Substitutions in a minibinder against a Weissella cibaria endopeptidase

The target was a CPBP family intramembrane glutamic endopeptidase from Weissella cibaria.

Target sequence: MTSAPGLIIETVIIAPILEELIFRGVFLSGWSTVFGISKISLGSGIFISSGIFALLHTSDFSINLLPYFVVGVILASSYIKTKRIEIPILGHMFLNFLAFII

Starting binder sequence: SSMLKRQIAFLDKMEEFSPLVDEVAKPNIKDAKKELKDAIDNGDSKKEVEKKREKLRDAIDIYDAHPVNLRAVRIYRAAKKAQLAAAEAAA

Modelled complex:
């Protein structure tokens, strides 16, 4: 049973942590491990992971995919640039916090 | 619940993909170690040696993080399956 405080913790804290470990830790790091760190490999990894991120956060194939795709690119790029998982985690938490209060 | 099913399918693929990452990570560490040793032995610049050292560090970091990342996949998959079951029971 998710209470209102429990929903905030799950949405703003827990889900961003888990999603970033999965999308950056497993998918993107795995992509670079298997396909290498060339510009083409990293670029396609960012593009594909961001597309999947968008598809998993929307109900349909519409213009509503675009904001999620952009967020995905930003978070994935921040991981590649900084090599620190806490950076996209914190960014994701902030974005979900904003979405929660709006 | 179509979104939940897509999320679960993706998480299934991440769990299937995970052993491949682990299997490749060790050869990548080995390759990065050789590149670093060669750069040092060849007398390459400090900048080039540090690039190889960073590549090795990155490969080790990926390998070391993998068990935690796999646990995150399993946890989130279980949570999504529970959410789907609850949604289907309410329908």
């Amino acid at each position: 049973m998710t209470s209102a405080p429990g929903l905030i913790i799950e949405t703003v804290i827990i889900a961003p942590i888990l999603e970033e470990l999965i999308f950056r830790g497993v998918f993107l790091s795995g992509w670079s491990t298997v396909f290498g760190i060339s510009k083409i490999s990293l670029g396609s990894g960012i593009f594909i992971s961001s597309g999947i991120f968008a598809l998993l956060h929307t109900s349909d194939f519409s213009i509503n995919l675009l904001p999620y795709f952009v967020v995905g690119v930003i978070l994935a790029s921040s991981y590649i640039k900084t090599k620190r998982i806490e950076i996209p985690i914190l960014g994701h938490m902030f974005l979900n916090f904003l979405a929660f209060i709006i | 619940s179509s979104m939940l099913k897509r999320q679960i399918a993706f998480l299934d693929k991440m769990e299937e993909f995970s052993p491949l990452v682990d299997e490749v990570a060790k050869p990548n560490i080995k390759d990065a170690k050789k590149e670093l040793k060669d750069a040092i032995d060849n007398g390459d610049s400090k900048k080039e040696v540090e690039k190889k050292r960073e590549k090795l560090r990155d490969a080790i970091d990926i390998y070391d993080a993998h068990p935690v990342n796999l646990r995150a996949v399993r946890i989130y998959r279980a949570a999504k399956k529970a959410q789907l079951a609850a949604a289907e029971a309410a329908a």

Every structure and effect described here was computed from a model of the complex, and none was measured.

Step 1. V21S, in the binder's first helix, was disfavored by the calculation. V21 had packed against target G30, whereas serine kept no steady contact, although binder M14 picked up target I22. Glycine leaves an open patch on a helix, which a small polar side chain probably covered less well than valine. The starting design remained the parent sequence.

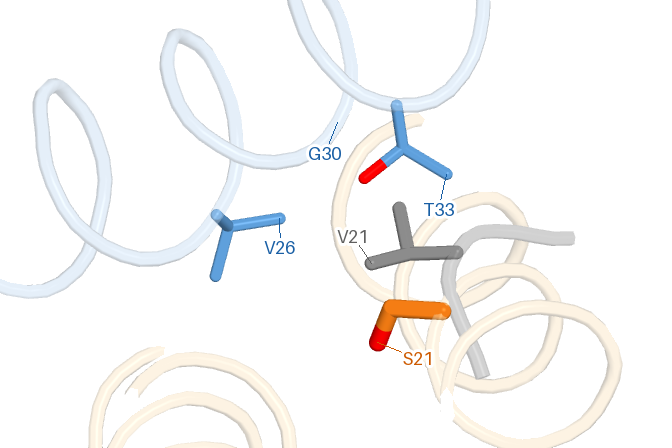
V21S near target V26, G30 and T33, with the old side chain in gray, the new one in orange and target residues in blue. Each close-up shows one of several predicted models, with close polar atoms joined by dashes; the description keeps to bonds found in a majority of the models.

Step 2. With V24A in the first helix and A72V in the second, the modelled interaction got much weaker. Position 24 still touched target T33, V72 reached target I22 as well as L21, and binder N69 shifted from target G25 to V26. Crowding at 72 or thinner packing at 24 could have been responsible. Neither substitution was kept.

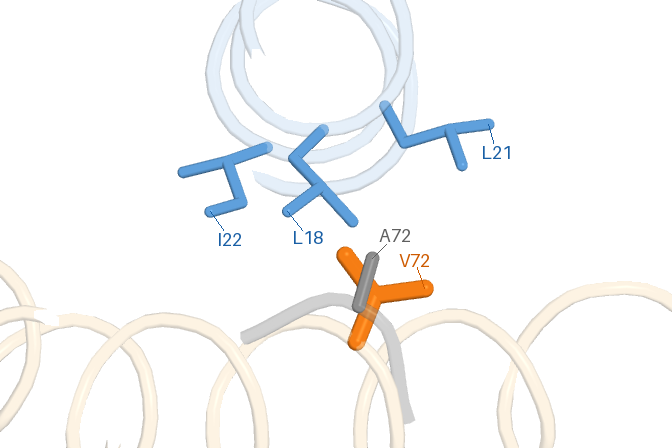
A72V beside target L18, L21 and I22.

Step 3. M3I and Q7G, near the start of the first helix, weakened the modelled interaction. M3 had lain against target L56, H57 and T58, where a helix gives way to a loop, but isoleucine touched only T58 and S59. Q7 had packed on target L56 and hydrogen-bonded to its backbone, while glycine hardly reached it. Either loss could have mattered, and both substitutions were dropped.

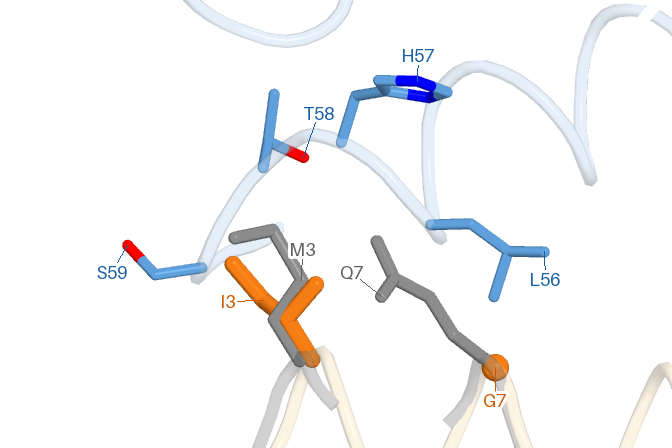
M3I and Q7G with target L56, H57, T58 and S59.

Step 4. The calculation strongly disfavored F10L in the first helix. F10 had sat among target F23, F27, I52 and L56, and with leucine the binder could no longer be placed with confidence. A broad aromatic ring seemed to fill this hydrophobic site in a way that leucine could not, so F10 stayed.

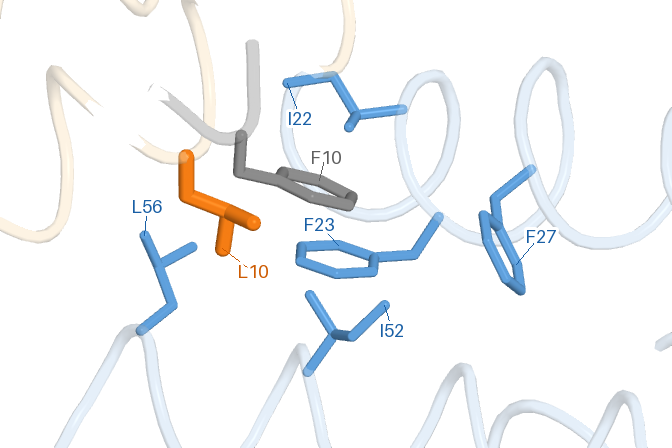
F10L among target I22, F23, F27, I52 and L56.

Step 5. R57Q, in the second helix, left the modelled interaction essentially unchanged. Neither arginine nor glutamine made steady contact with the target, which probably explained why removing the charge mattered so little. The parent sequence kept R57.

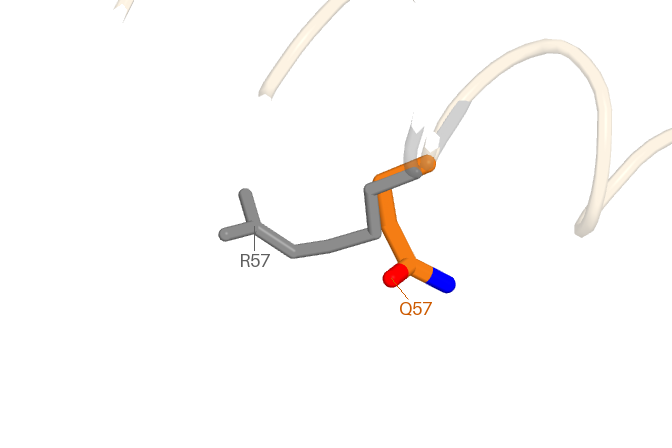
R57Q, with no target residue close enough to be drawn.

Step 6. V73F, also in the second helix, made the modelled interaction far weaker. V73 had packed against target I22, but the phenylalanine variant gave no reliable binding arrangement. The ring was probably too large for the space that valine occupied, and it was not carried forward.

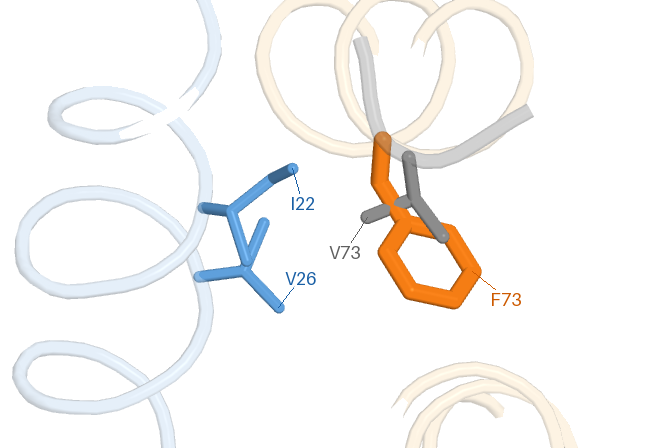
V73F near target I22 and V26.

Step 7. Together, V21K and I62Q, one in each helix, were heavily disfavored. Lysine lost valine's contact with target G30, and glutamine only grazed target S29 and T33, where isoleucine had packed on S29. Binder F17 also left target G30 and V34, and binder D58 stopped packing on target K83, although N69 gained target V26. Two polar replacements appeared to loosen a wide area, with neither one's share isolated. Both were discarded.

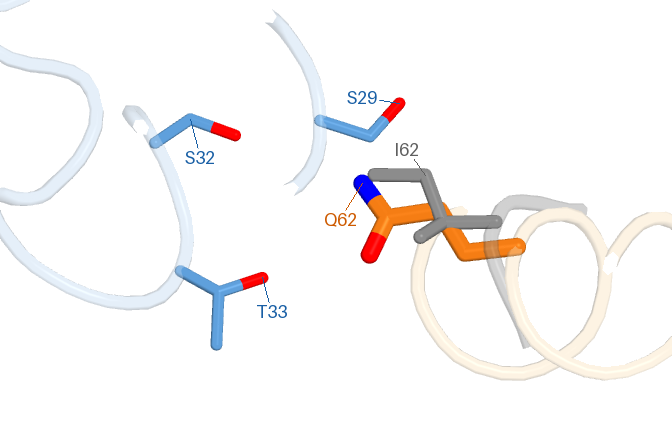
I62Q beside target S29, S32 and T33.

Step 8. F10Y combined with V73I gave a much weaker modelled interaction. The complex was too uncertain to show what replaced F10's hydrophobic contacts or V73's packing on target I22. Burying a hydroxyl at 10 or an extra carbon at 73 might have been costly, but the pair could not distinguish these possibilities. The parent sequence was retained.

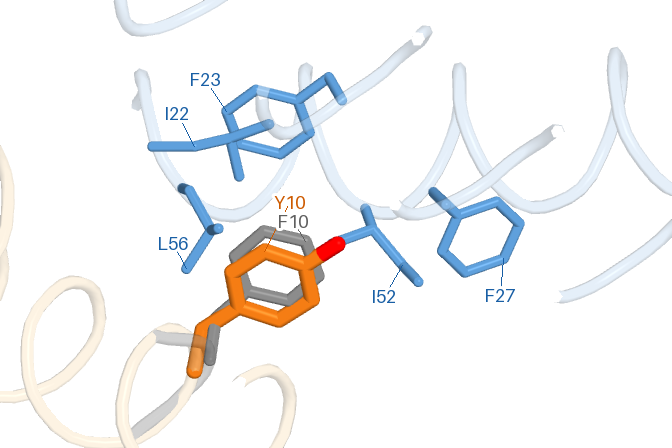
F10Y with target I22, F23, F27, I52 and L56.

Step 9. K13L in the first helix and Y63K in the second were favored by the calculation. Neither position touched the target steadily before or after, so the contacts did not explain the gain. An effect on the binder's own fold was possible, but neither substitution could be credited alone. Both entered the parent sequence.

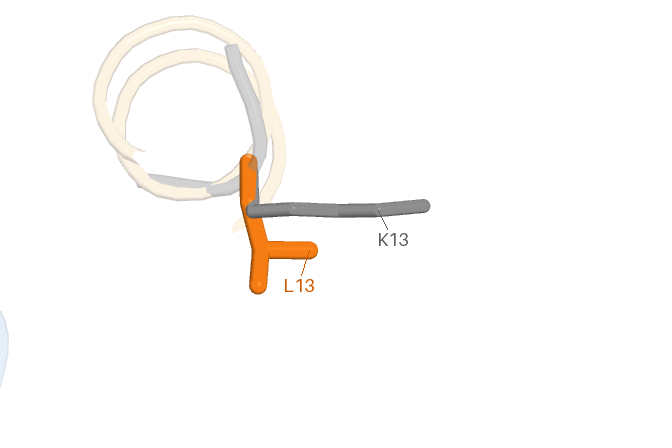
K13L, with no target residue near enough to be shown.

Step 10. After A25H, in the first helix, the modelled interaction got weaker. Histidine, like alanine, only brushed target T33, and binder F17 lost its contact with target V34. The larger, polar ring added no packing and may have disturbed the fit nearby. It was not adopted.

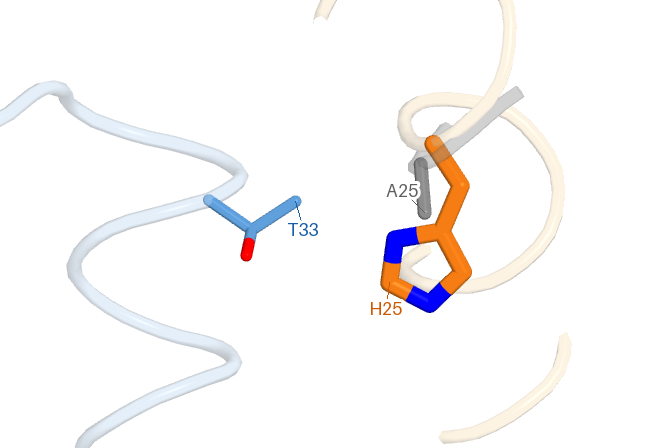
A25H beside target T33.

Step 11. The calculation disfavored F10W paired with L11F. Tryptophan kept phenylalanine's partners, target F23, F27, I52 and L56, and F11 touched target I22 as leucine had. Binder F17 and Y76 even gained contacts with target F27 and A15, respectively. The contacts therefore did not account for the decline, though the added bulk may have strained the fit. F10 and L11 remained.

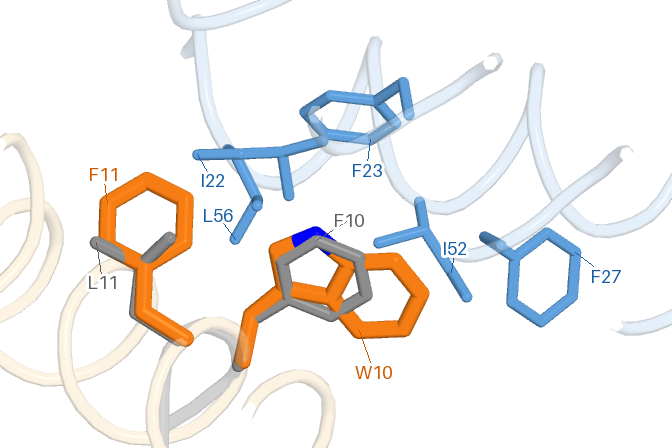
F10W and L11F among target I22, F23, F27, I52 and L56.

Step 12. E16G and N28Q, both in the first helix, made no appreciable difference to the calculation. Position 16 had no steady target contact in either form. Glutamine at 28 preserved asparagine's hydrogen bond to the backbone of target T33, suggesting that either amide could serve. The parent sequence stayed as it was.

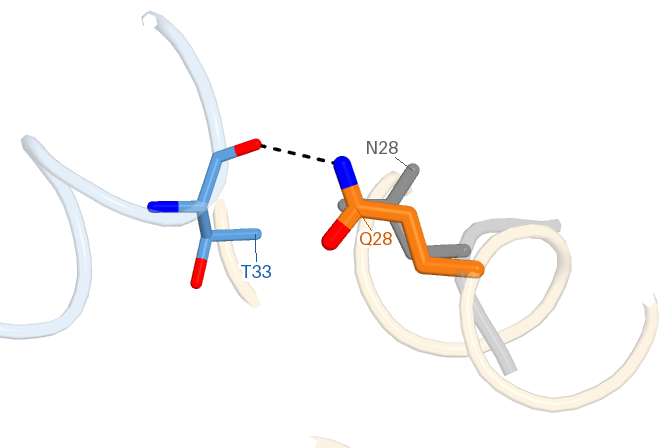
N28Q next to target T33.

Step 13. With D58S in the second helix, the modelled interaction held about level. D58 had packed against K83 in a target loop and formed a salt bridge with it. Serine scarcely touched K83, and the salt bridge from binder E54 disappeared too. These charge pairs apparently contributed little, perhaps because water competes for such groups. D58S was not carried forward.

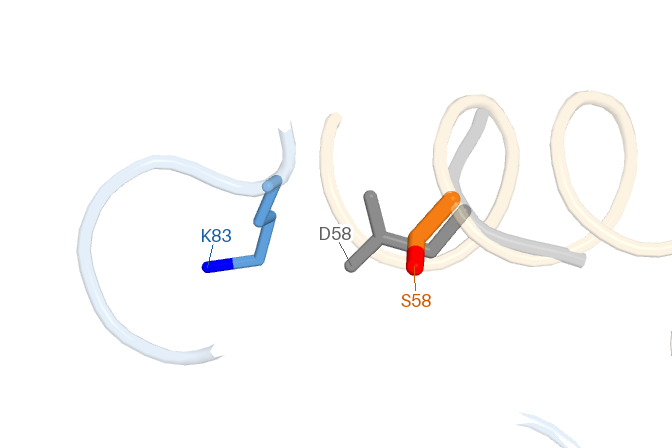
D58S beside target K83.

Step 14. F10L, now made in the parent sequence carrying L13 and K63, was again strongly disfavored. This time the model showed leucine touching target I52 and L56 but missing F23 and F27, while binder M3 lost target L56. This supported the inference that position 10 needed to span both the aromatic and aliphatic sides of its site. Phenylalanine was retained.

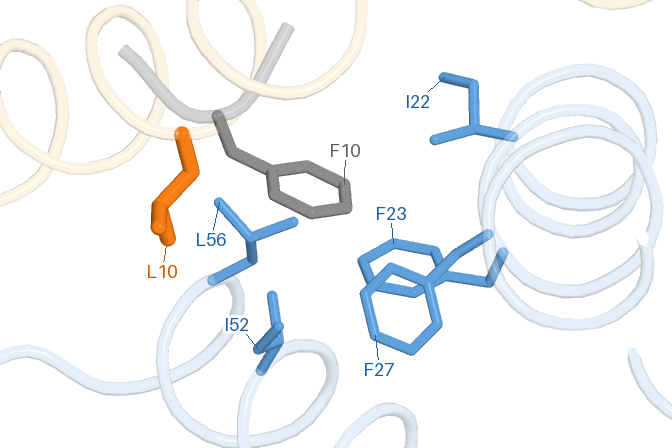
F10L shown with target I22, F23, F27, I52 and L56.

Step 15. V21L weakened the modelled interaction. In this parent sequence, valine packed on target G30 and T33, whereas leucine kept G30 but traded T33 for V26. Taken with the serine result, this suggested that the site needed valine's compact, branched shape as well as its hydrophobicity. V21 stayed.

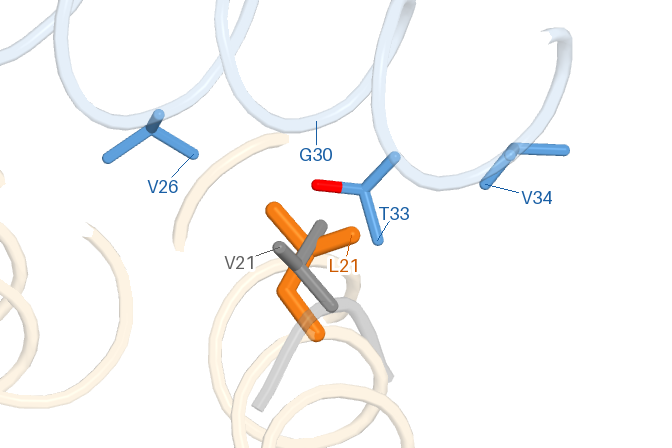
V21L near target V26, G30, T33 and V34.

Step 16. Q7H and A72E together left the modelled interaction much weaker. Histidine still packed on target L56 but lost the backbone hydrogen bond, and glutamate put a charge against hydrophobic target L21, where alanine had been. Binder M3, L11 and F17 lost target L56, I22 and G30, respectively, while V73 gained target V26. Either substitution could have unsettled the interface, and neither was kept.

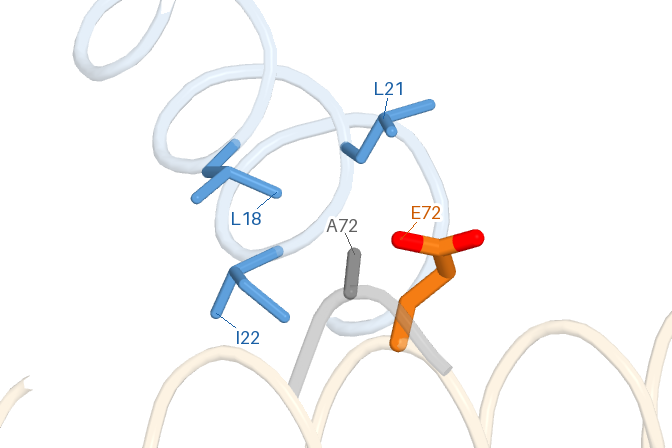
A72E beside target L18, L21 and I22.

Step 17. After A25V, the modelled interaction got stronger. Alanine had only skimmed target T33, and valine packed against it, although binder I75 lost a contact with target L18. A small branched side chain seemed to close a gap that histidine had not filled. V25 joined the parent sequence.

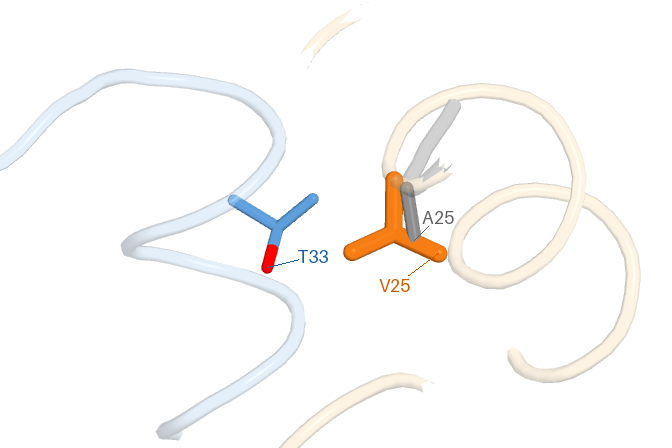
A25V beside target T33.

Step 18. V24Q with the reversion V25A was neither favored nor disfavored. Glutamine packed on target T33 as V24 had, while A25 again made only glancing contact with it. Q24 may have offset the loss of V25, but it was not tested alone and the contacts did not settle the question. Both valines were retained.

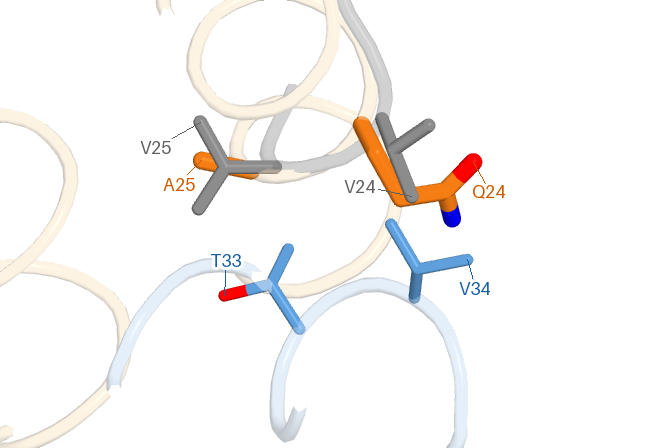
V24Q and V25A near target T33 and V34.

Step 19. I62N, in the second helix, was sharply disfavored by the calculation. Isoleucine had packed on target S29, but asparagine made only faint contact with S29 and T33. Binder V25 and D58 stopped packing on target T33 and K83, respectively, although I75 regained target L18. Echoing the glutamine variant in step 7, this suggested that a hydrophobic side chain at 62 supported the surrounding interface, even opposite a serine. I62 was kept.

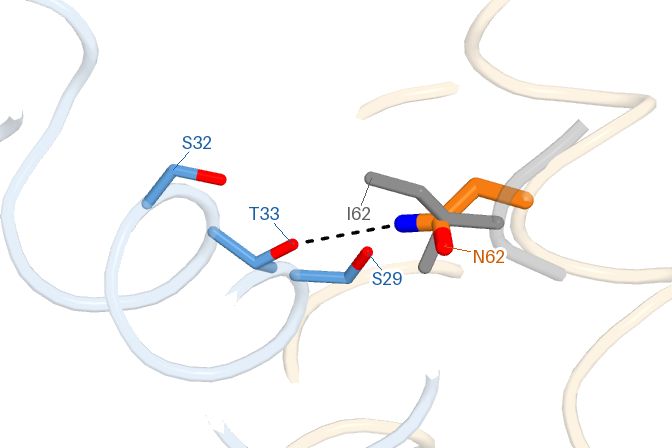
I62N beside target S29, S32 and T33.

The best design overall was the parent sequence from step 17, carrying K13L, Y63K and A25V. Its modelled interaction was much stronger than that of the starting design, and its interface was predicted with confidence.

Final binder sequence: SSMLKRQIAFLDLMEEFSPLVDEVVKPNIKDAKKELKDAIDNGDSKKEVEKKREKLRDAIDIKDAHPVNLRAVRIYRAAKKAQLAAAEAAA

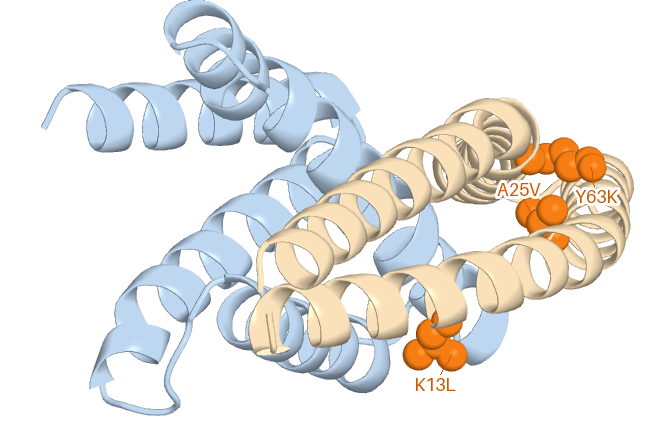
The final complex, with the target in pale blue, the binder in pale orange and side chains that differ from the start as orange spheres.

Against this target, the predictions favored closely fitted hydrophobic side chains on both binder helices. The clearest preferences were phenylalanine at binder position 10, among target F23, F27, I52 and L56, valine at 73 against target I22, and isoleucine at 62 against target S29. Compact valines suited position 21, over target G30, and position 25, against target T33.

Evidence from paired substitutions was less specific, but supported keeping binder M3 and Q7 at target L56, and a small nonpolar residue at 72 against target L21. Either asparagine or glutamine at 28 supplied the hydrogen bond to the target T33 backbone. Binder R6, M14, F17, N69 and Y76 also lined the interface, but were never varied. The salt bridges to target K83 appeared dispensable.

The predictions argued against shrinking the side chain at binder position 10, placing polar residues at 21 or 62, and adding bulk at 21 or 73 or histidine at 25. Extra contacts alone did not ensure stronger predicted binding, and positions outside the interface could still matter, as the K13L and Y63K pair indicated.